# Nanobody substitutions against a Bacteroidales GRAM domain-containing protein

The target was a GRAM domain-containing protein from a Bacteroidales bacterium.

Target sequence: MKIEMNPNEMVIKANDSSQVLNGSSIKGKLILTNQRLYFKASDNGKRHNDVEIMPDDIKEVMLFNNRILFSTGLNIVTDDGIENKFLVKNRNDWSEMIVRMC

Starting nanobody, numbered sequentially along the chain: QVQLQESGGGLVQAGGSLRLSCAAAGRTSSIYMIGWFRQAPGKEREFVGTMAWSSSFTYYADSVKGRFIISRDNAKNTVYLQMNSLKPEDTAVYYCAASVSYTLKEERYAYWGQGTQVTVSS

The predicted pose of the binder on its target:
Amino acid sequence: MKIEMNPNEMVIKANDSSQVLNGSSIKGKLILTNQRLYFKASDNGKRHNDVEIMPDDIKEVMLFNNRILFSTGLNIVTDDGIENKFLVKNRNDWSEMIVRMC
Amino acid sequence: QVQLQESGGGLVQAGGSLRLSCAAAGRTSSIYMIGWFRQAPGKEREFVGTMAWSSSFTYYADSVKGRFIISRDNAKNTVYLQMNSLKPEDTAVYYCAASVSYTLKEERYAYWGQGTQVTVSS
Repeated sequence: MKIEMNPNEMVIKANDSSQVLNGSSIKGKLILTNQRLYFKASDNGKRHNDVEIMPDDIKEVMLFNNRILFSTGLNIVTDDGIENKFLVKNRNDWSEMIVRMC
Repeated sequence: QVQLQESGGGLVQAGGSLRLSCAAAGRTSSIYMIGWFRQAPGKEREFVGTMAWSSSFTYYADSVKGRFIISRDNAKNTVYLQMNSLKPEDTAVYYCAASVSYTLKEERYAYWGQGTQVTVSS
């Protein structure tokens, strides 16, 4: 799975993930680089389901549980109050790495 | 509901060391991060360092890296700030604070102690 890399951008961590939306989910990869947090949706190169979050915009990372699917993940809350929910393994390690970038 | 109580503040000469304690009580299982902030007279409160409640993750402000060490005693629900090589500019009221999320942003720390004074004389 490829994303367009900025100059001097390096991948720090990448895992299979799903973005949880209102009543649905989108499969993809959650990717942390030295510059940004990026969700690459599995949509054959289309970008309109991708999510880009700049570290400076992150207010906090919360853990969440999806009671219906018995799955766990991260809720990345940005300074404007927007929530971005991702199912991912090793969510505590992800949370610590994201906070370190902020 | 989480209650935090700092102790261990005092007067110390420059170059000296001091250890602060922060005892946590109540629903401590809800804590994700616990850390230290400080406020010098006439200045805004600033971040000192923080530790994840359930791991060894720590993060420090540049001004204290290498001099201050945060540690935890899980049996006592207590977090410590070991302050070494103290400078007069470390003089401040030191606050212990806890967050129920992973964050470095002061405004997201919901629980605060009342503070303990540290004075570093030259």

Nothing was measured in the lab: all structures were predicted, and each effect was judged from the modelled interface.

## 1. Y32->R

Owing to Y32->R in CDR1, the predicted complex strengthened greatly, and this mutant became the parent. The arginine lay against target L63, just as the tyrosine had. Its long aliphatic stem can cover a leucine, and its charge may suit the acidic residues on this face, but the contacts alone did not explain the gain.

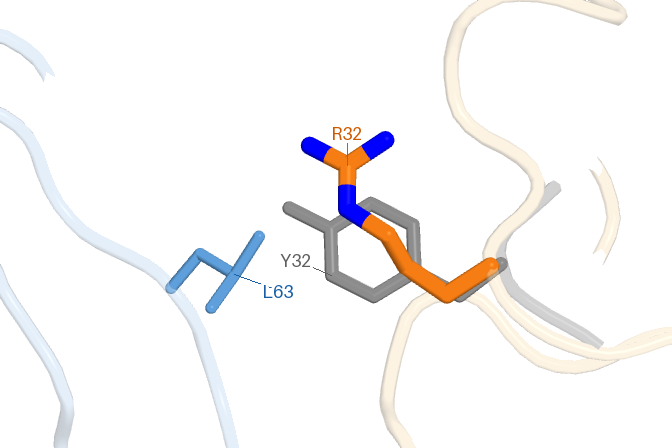
Y32->R beside target L63, with the old side chain in gray, the new one in orange and target residues in blue. Each close-up shows one of several predicted models, with close polar atoms joined by dashes; the description keeps to bonds found in a majority of the models.

## 2. L104->K and K105->R

On this prediction, L104->K and K105->R in CDR3 would make binding stronger, and both were carried forward. Binder L104 had only packed against target V99. The lysine kept that contact, reached target C102 and hydrogen-bonded to the backbone of both, near the end of a helix where free carbonyls tend to welcome a positive charge. Binder R105 retained the lysine's packing on target K59 and salt bridge to D79, and added hydrogen bonds to the target backbone at D56 and I58. Either set of new bonds could have helped.

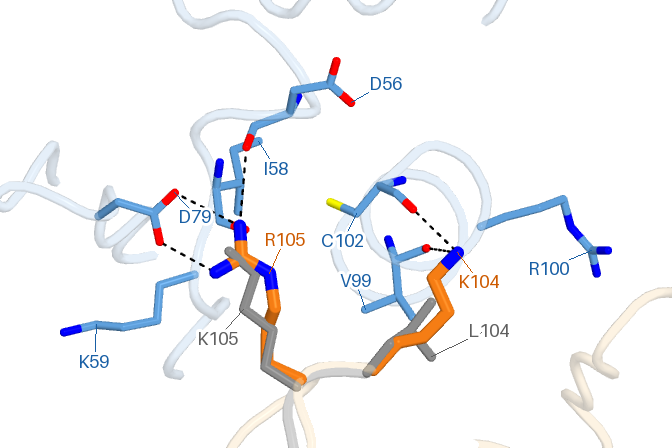
L104->K and K105->R with target D56, I58, K59, D79, V99 and C102.

## 3. Y59->K, T103->D and R108->N

Engineered into the parent, Y59->K, T103->D and R108->N loosened predicted binding severely, and the mutant could not be placed reliably. In the parent, CDR2's Y59 only grazed target R100. In CDR3, T103 hydrogen-bonded to the backbone of target K59 and rested on E60, while R108 lay across both and formed a salt bridge with E60. Removing that positive partner while adding an acid beside target E60 was a plausible cause.

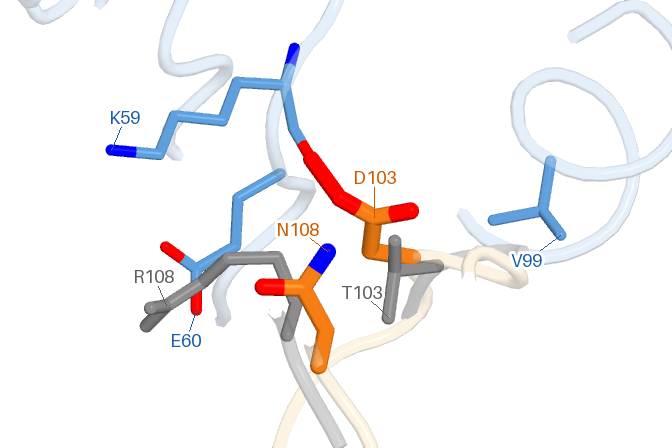
T103->D and R108->N with target K59, E60 and V99.

## 4. F57->R and R105->Y

With F57->R and R105->Y, the modelled complex weakened sharply and had no dependable pose. In CDR2, F57 had covered target E96, V99 and R100, so an arginine there risked repulsion from R100. A tyrosine at binder position 105 could not replace the salt bridge to target D79. The two effects could not be separated.

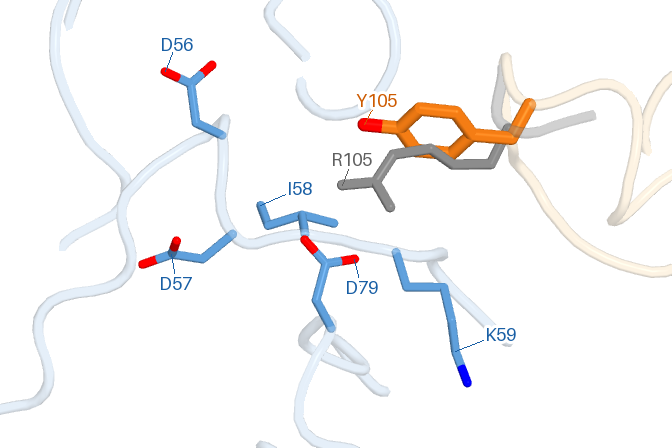
R105->Y with target D56, I58, K59 and D79.

## 5. F57->W and A110->D

By prediction, F57->W and A110->D would leave binding about the same, so the parent was kept. The tryptophan still covered target V99 and R100 but no longer E96, which gained a hydrogen bond from binder S54. Binder Y102 picked up target V99, and binder K104 bonded to the backbone of target R100. A larger ring thus appeared tolerable. Position 110 in CDR3 made no lasting target contact with either side chain.

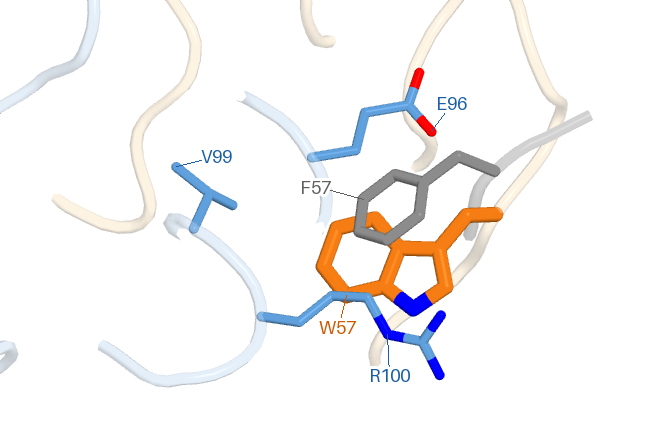
F57->W with target E96, V99 and R100.

## 6. S101->R

Introduced alone, S101->R in CDR3 greatly loosened predicted binding, leaving no trustworthy pose. The serine had hydrogen-bonded to target E60 and sat against E60 and M62 on a strand. Although arginine complements glutamate in charge, it was probably too large for this close approach.

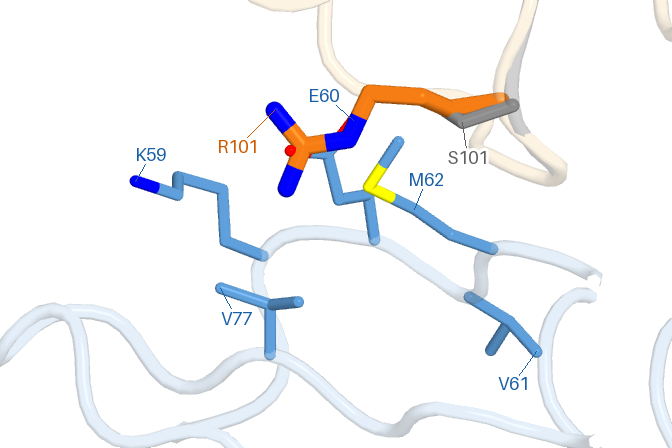
S101->R laid onto the parent's pose, with target E60, V61 and M62.

## 7. F57->Y and R108->K

Owing to F57->Y and R108->K, the computed complex weakened. Binder K108 preserved the arginine's contacts, including the salt bridge to target E60. Binder Y57 touched only target R100, giving up E96 and V99. New contacts from binder Y102 to target V99 and from binder K104 to the target R100 backbone did not compensate. Reduced coverage of the helix may have mattered, though the lysine could also have contributed.

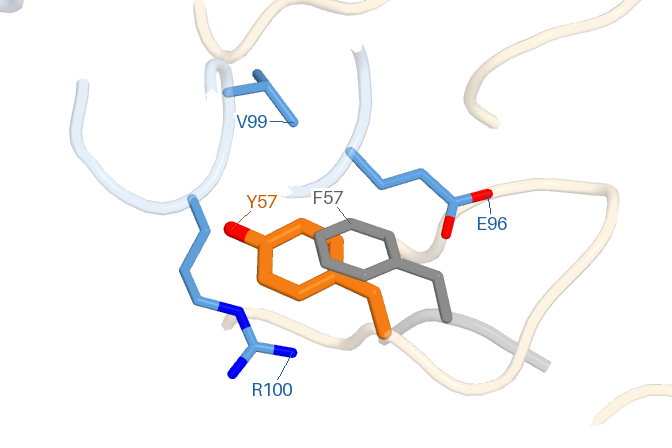
F57->Y with target E96, V99 and R100.

## 8. S55->N, Y59->F and S101->R

On this prediction, S55->N, Y59->F and S101->R would make binding much weaker, and no reliable pose emerged. In the parent, CDR2's S55 hydrogen-bonded to target E96, while binder Y59 had little contact to lose. S101->R had been similarly damaging alone, so the mutant revealed little about the other two substitutions.

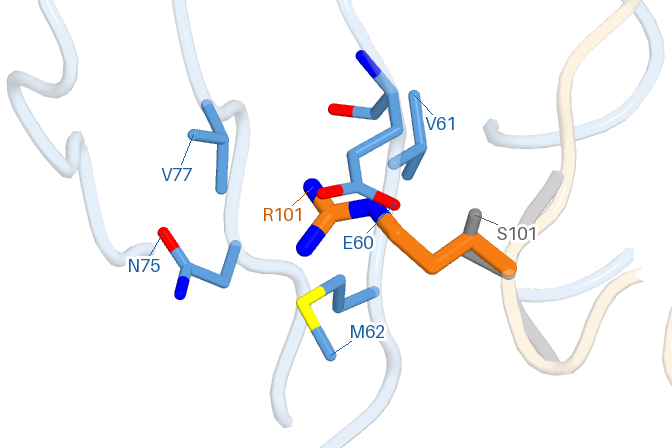
S101->R placed on the parent's pose, with target E60, V61 and M62.

## 9. S55->V and F57->M

Built into the parent, S55->V and F57->M loosened modelled binding substantially. Valine, lacking a hydroxyl, lost the hydrogen bond to target E96 and made no stable contact. Methionine reached target E96 and R100 but not V99, and binder K104 stopped packing against target C102. The added contacts of binder S54, Y102 and K104 seen in mutant 5 reappeared without rescuing the complex. The helix seemed to prefer the hydroxyl and ring together.

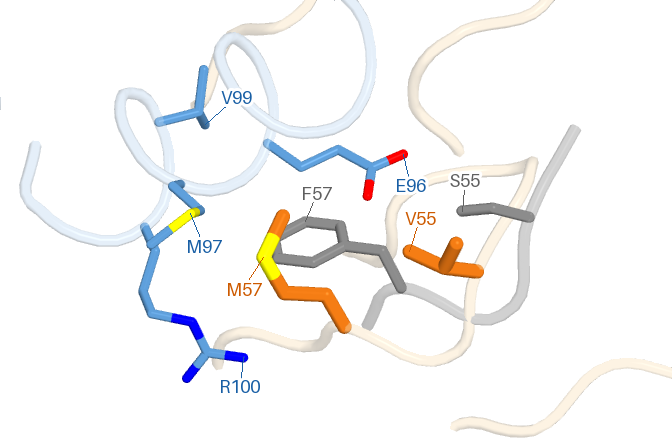
S55->V and F57->M with target E96, V99 and R100.

## 10. F57->W, Y102->L and T103->A

With F57->W, Y102->L and T103->A, the predicted complex weakened drastically and its pose became uncertain. In the parent, CDR3's Y102 paired backbone to backbone with target V61, packed against L63, S95 and E96, and hydrogen-bonded to N92. Leucine lacked the ring and hydroxyl to span strand and helix in this way, while alanine removed the hydroxyl of binder T103. Since F57->W had been tolerated in mutant 5, the CDR3 pair was the likelier cause.

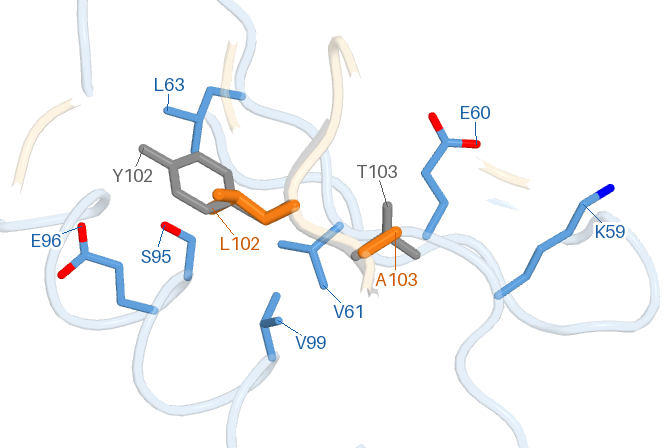
Y102->L and T103->A with target K59, E60, V61, L63, S95 and E96.

## 11. Y59->V, V100->L and S101->T

According to the model, Y59->V, V100->L and S101->T would make binding stronger, and this mutant became the parent. Binder T101 kept the serine's hydrogen bond to target E60 and its packing on E60 and M62. Binder position 59 exchanged a glancing contact with target R100 for one with V99, and position 100 in CDR3 still had no steady partner. Binder Y102 gained packing on target V61, while binder K104 lost its backbone bond to target V99. Better seating of CDR3 was possible, but no single substitution could be credited.

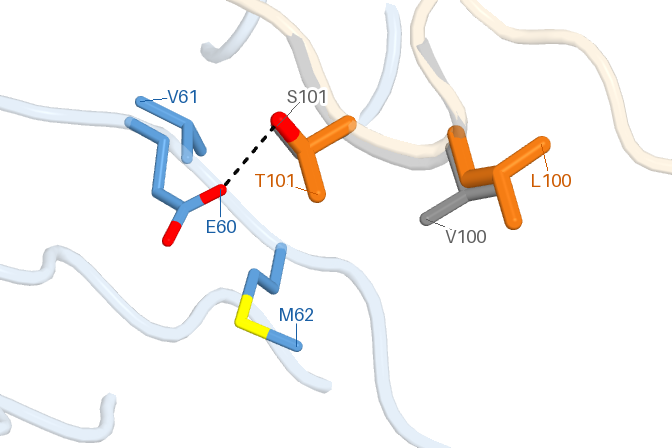
V100->L and S101->T with target E60, V61 and M62.

## 12. A52->L

Engineered into the new parent, A52->L in CDR2 loosened predicted binding. Leucine touched target E96 as alanine had, but binder S55 lost its hydrogen bond to that residue, and binder F57 lost contact with target E96 and V99. Binder S54 and Y102 picked up those two target residues, respectively. The extra bulk probably displaced its CDR2 neighbours from the helix.

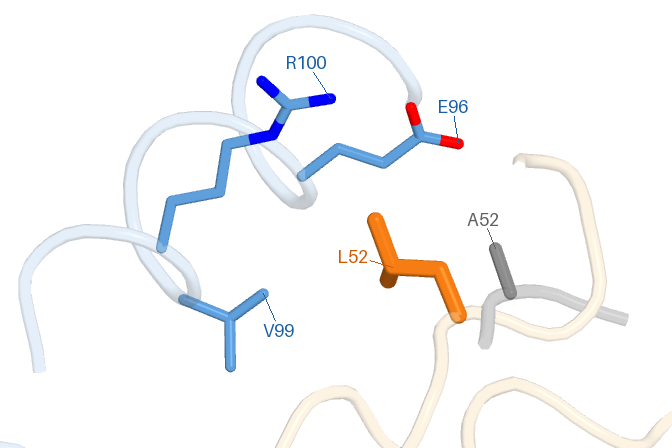
A52->L with target E96, V99 and R100.

## 13. V59->Y, T101->S and R105->K

Owing to the reversions V59->Y, T101->S and R105->K, the modelled complex weakened. Binder Y59 packed against target R100, and binder K104 regained its bond to the target V99 backbone. However, binder S101 lacked threonine's contact with target M62, and binder Y102 stopped packing on V61. Binder K105 kept the salt bridge to target D79 but not the backbone bonds to D56 and I58. These CDR3 losses plausibly outweighed the gains.

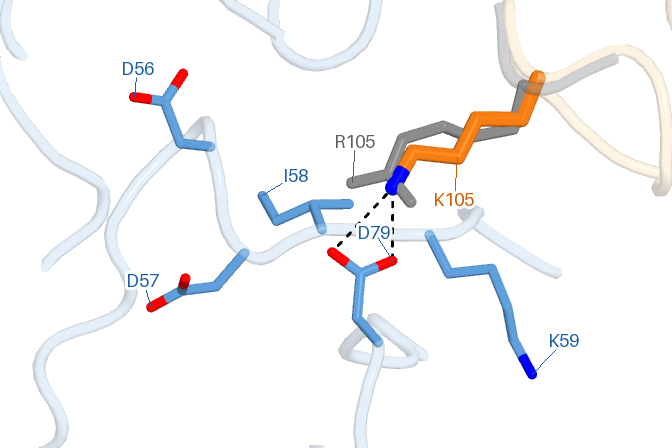
R105->K with target D56, I58, K59 and D79.

## 14. R32->K, S55->L and K104->F

On this prediction, R32->K, S55->L and K104->F would make binding far weaker, with no dependable pose to inspect. The substitutions shortened the side chain lying on target L63 and removed the groups that hydrogen-bonded to target E96 and the C102 backbone. Any of these could have contributed.

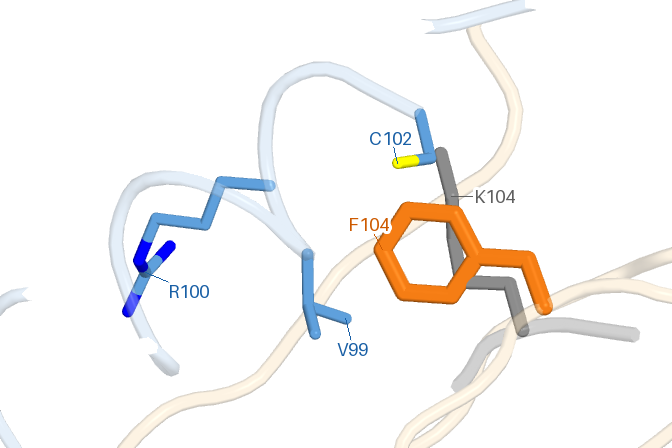
K104->F from the triple mutant, with target V99, R100 and C102.

## 15. K104->F

Introduced by itself, K104->F loosened predicted binding severely. The phenylalanine still packed against target V99 and C102 but could not hydrogen-bond to the C102 backbone. This suggested that the end of the helix favored a flexible, positive donor over hydrophobic bulk. The substitution could also have accounted for mutant 14.

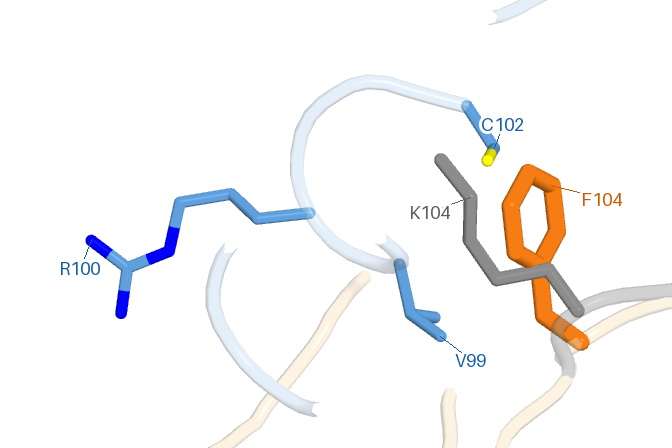
K104->F alone, with target V99, R100 and C102.

## 16. S55->R, Y102->F and R105->K

With S55->R, Y102->F and R105->K, the computed complex weakened greatly. Binder R55 formed salt bridges to target D93 and E96 and touched N92, and binder K105 this time retained all the arginine's contacts. Binder F102 kept the backbone pairing with target V61 but lost the hydrogen bond to N92 and the packing on E96. The missing hydroxyl or the bulk at binder position 55 may have been responsible, and the new salt bridges did not make up the difference.

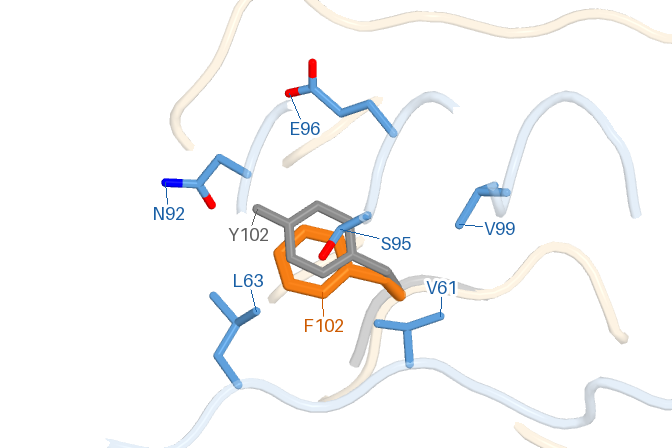
Y102->F with target V61, L63, N92, S95 and E96.

## 17. V59->A and R105->Y

By prediction, V59->A and R105->Y would make binding much weaker. Alanine gave up only a marginal contact with target V99. Tyrosine still lay against target K59 but lost the D79 salt bridge and the backbone bonds to D56 and I58, and binder K104 no longer packed on target C102. As in mutant 4, losing the charge at binder position 105 was a likely contributor, though it was never tested alone.

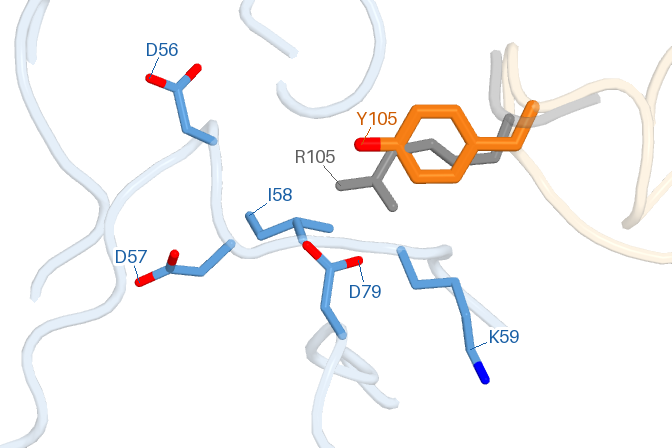
R105->Y with target D56, I58, K59 and D79.

## What the predictions favor

Mutant 11 was the best design, carrying Y32->R, Y59->V, V100->L, S101->T, L104->K and K105->R. Its interface was modelled with confidence, and its predicted binding was far stronger than that of the starting nanobody.

Final sequence: QVQLQESGGGLVQAGGSLRLSCAAAGRTSSIRMIGWFRQAPGKEREFVGTMAWSSSFTVYADSVKGRFIISRDNAKNTVYLQMNSLKPEDTAVYYCAASLTYTKREERYAYWGQGTQVTVSS

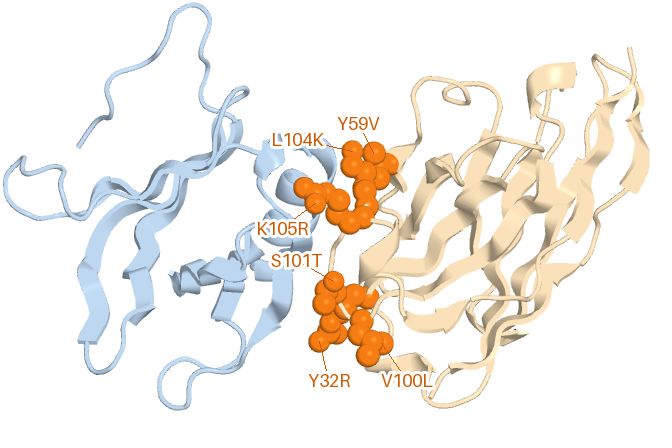
The final complex, with the target in pale blue, the binder in pale orange and side chains that differ from the start as orange spheres.

The predictions favored a CDR3 that followed the target's K59 to L63 strand and reached the neighbouring helix. At its centre, they favored small hydroxyl side chains at binder positions 101 and 103, beside target E60, and a tyrosine at 102 spanning target V61 and N92. Around these, they favored positive residues: binder K104 at target C102, R105 at target D79 and the nearby backbone, and R108 at target E60. In CDR1, R32 over target L63 gave the clearest single gain. In CDR2, small A52 and S55 suited target E96, with phenylalanine or tryptophan at 57 covering target V99 and R100.

The clearest things to avoid, each tested alone, were arginine at binder position 101, phenylalanine at 104 and leucine at 52. Evidence from combined substitutions also argued against replacing binder S55, Y102 or T103, or removing the positive charge at 105 or 108.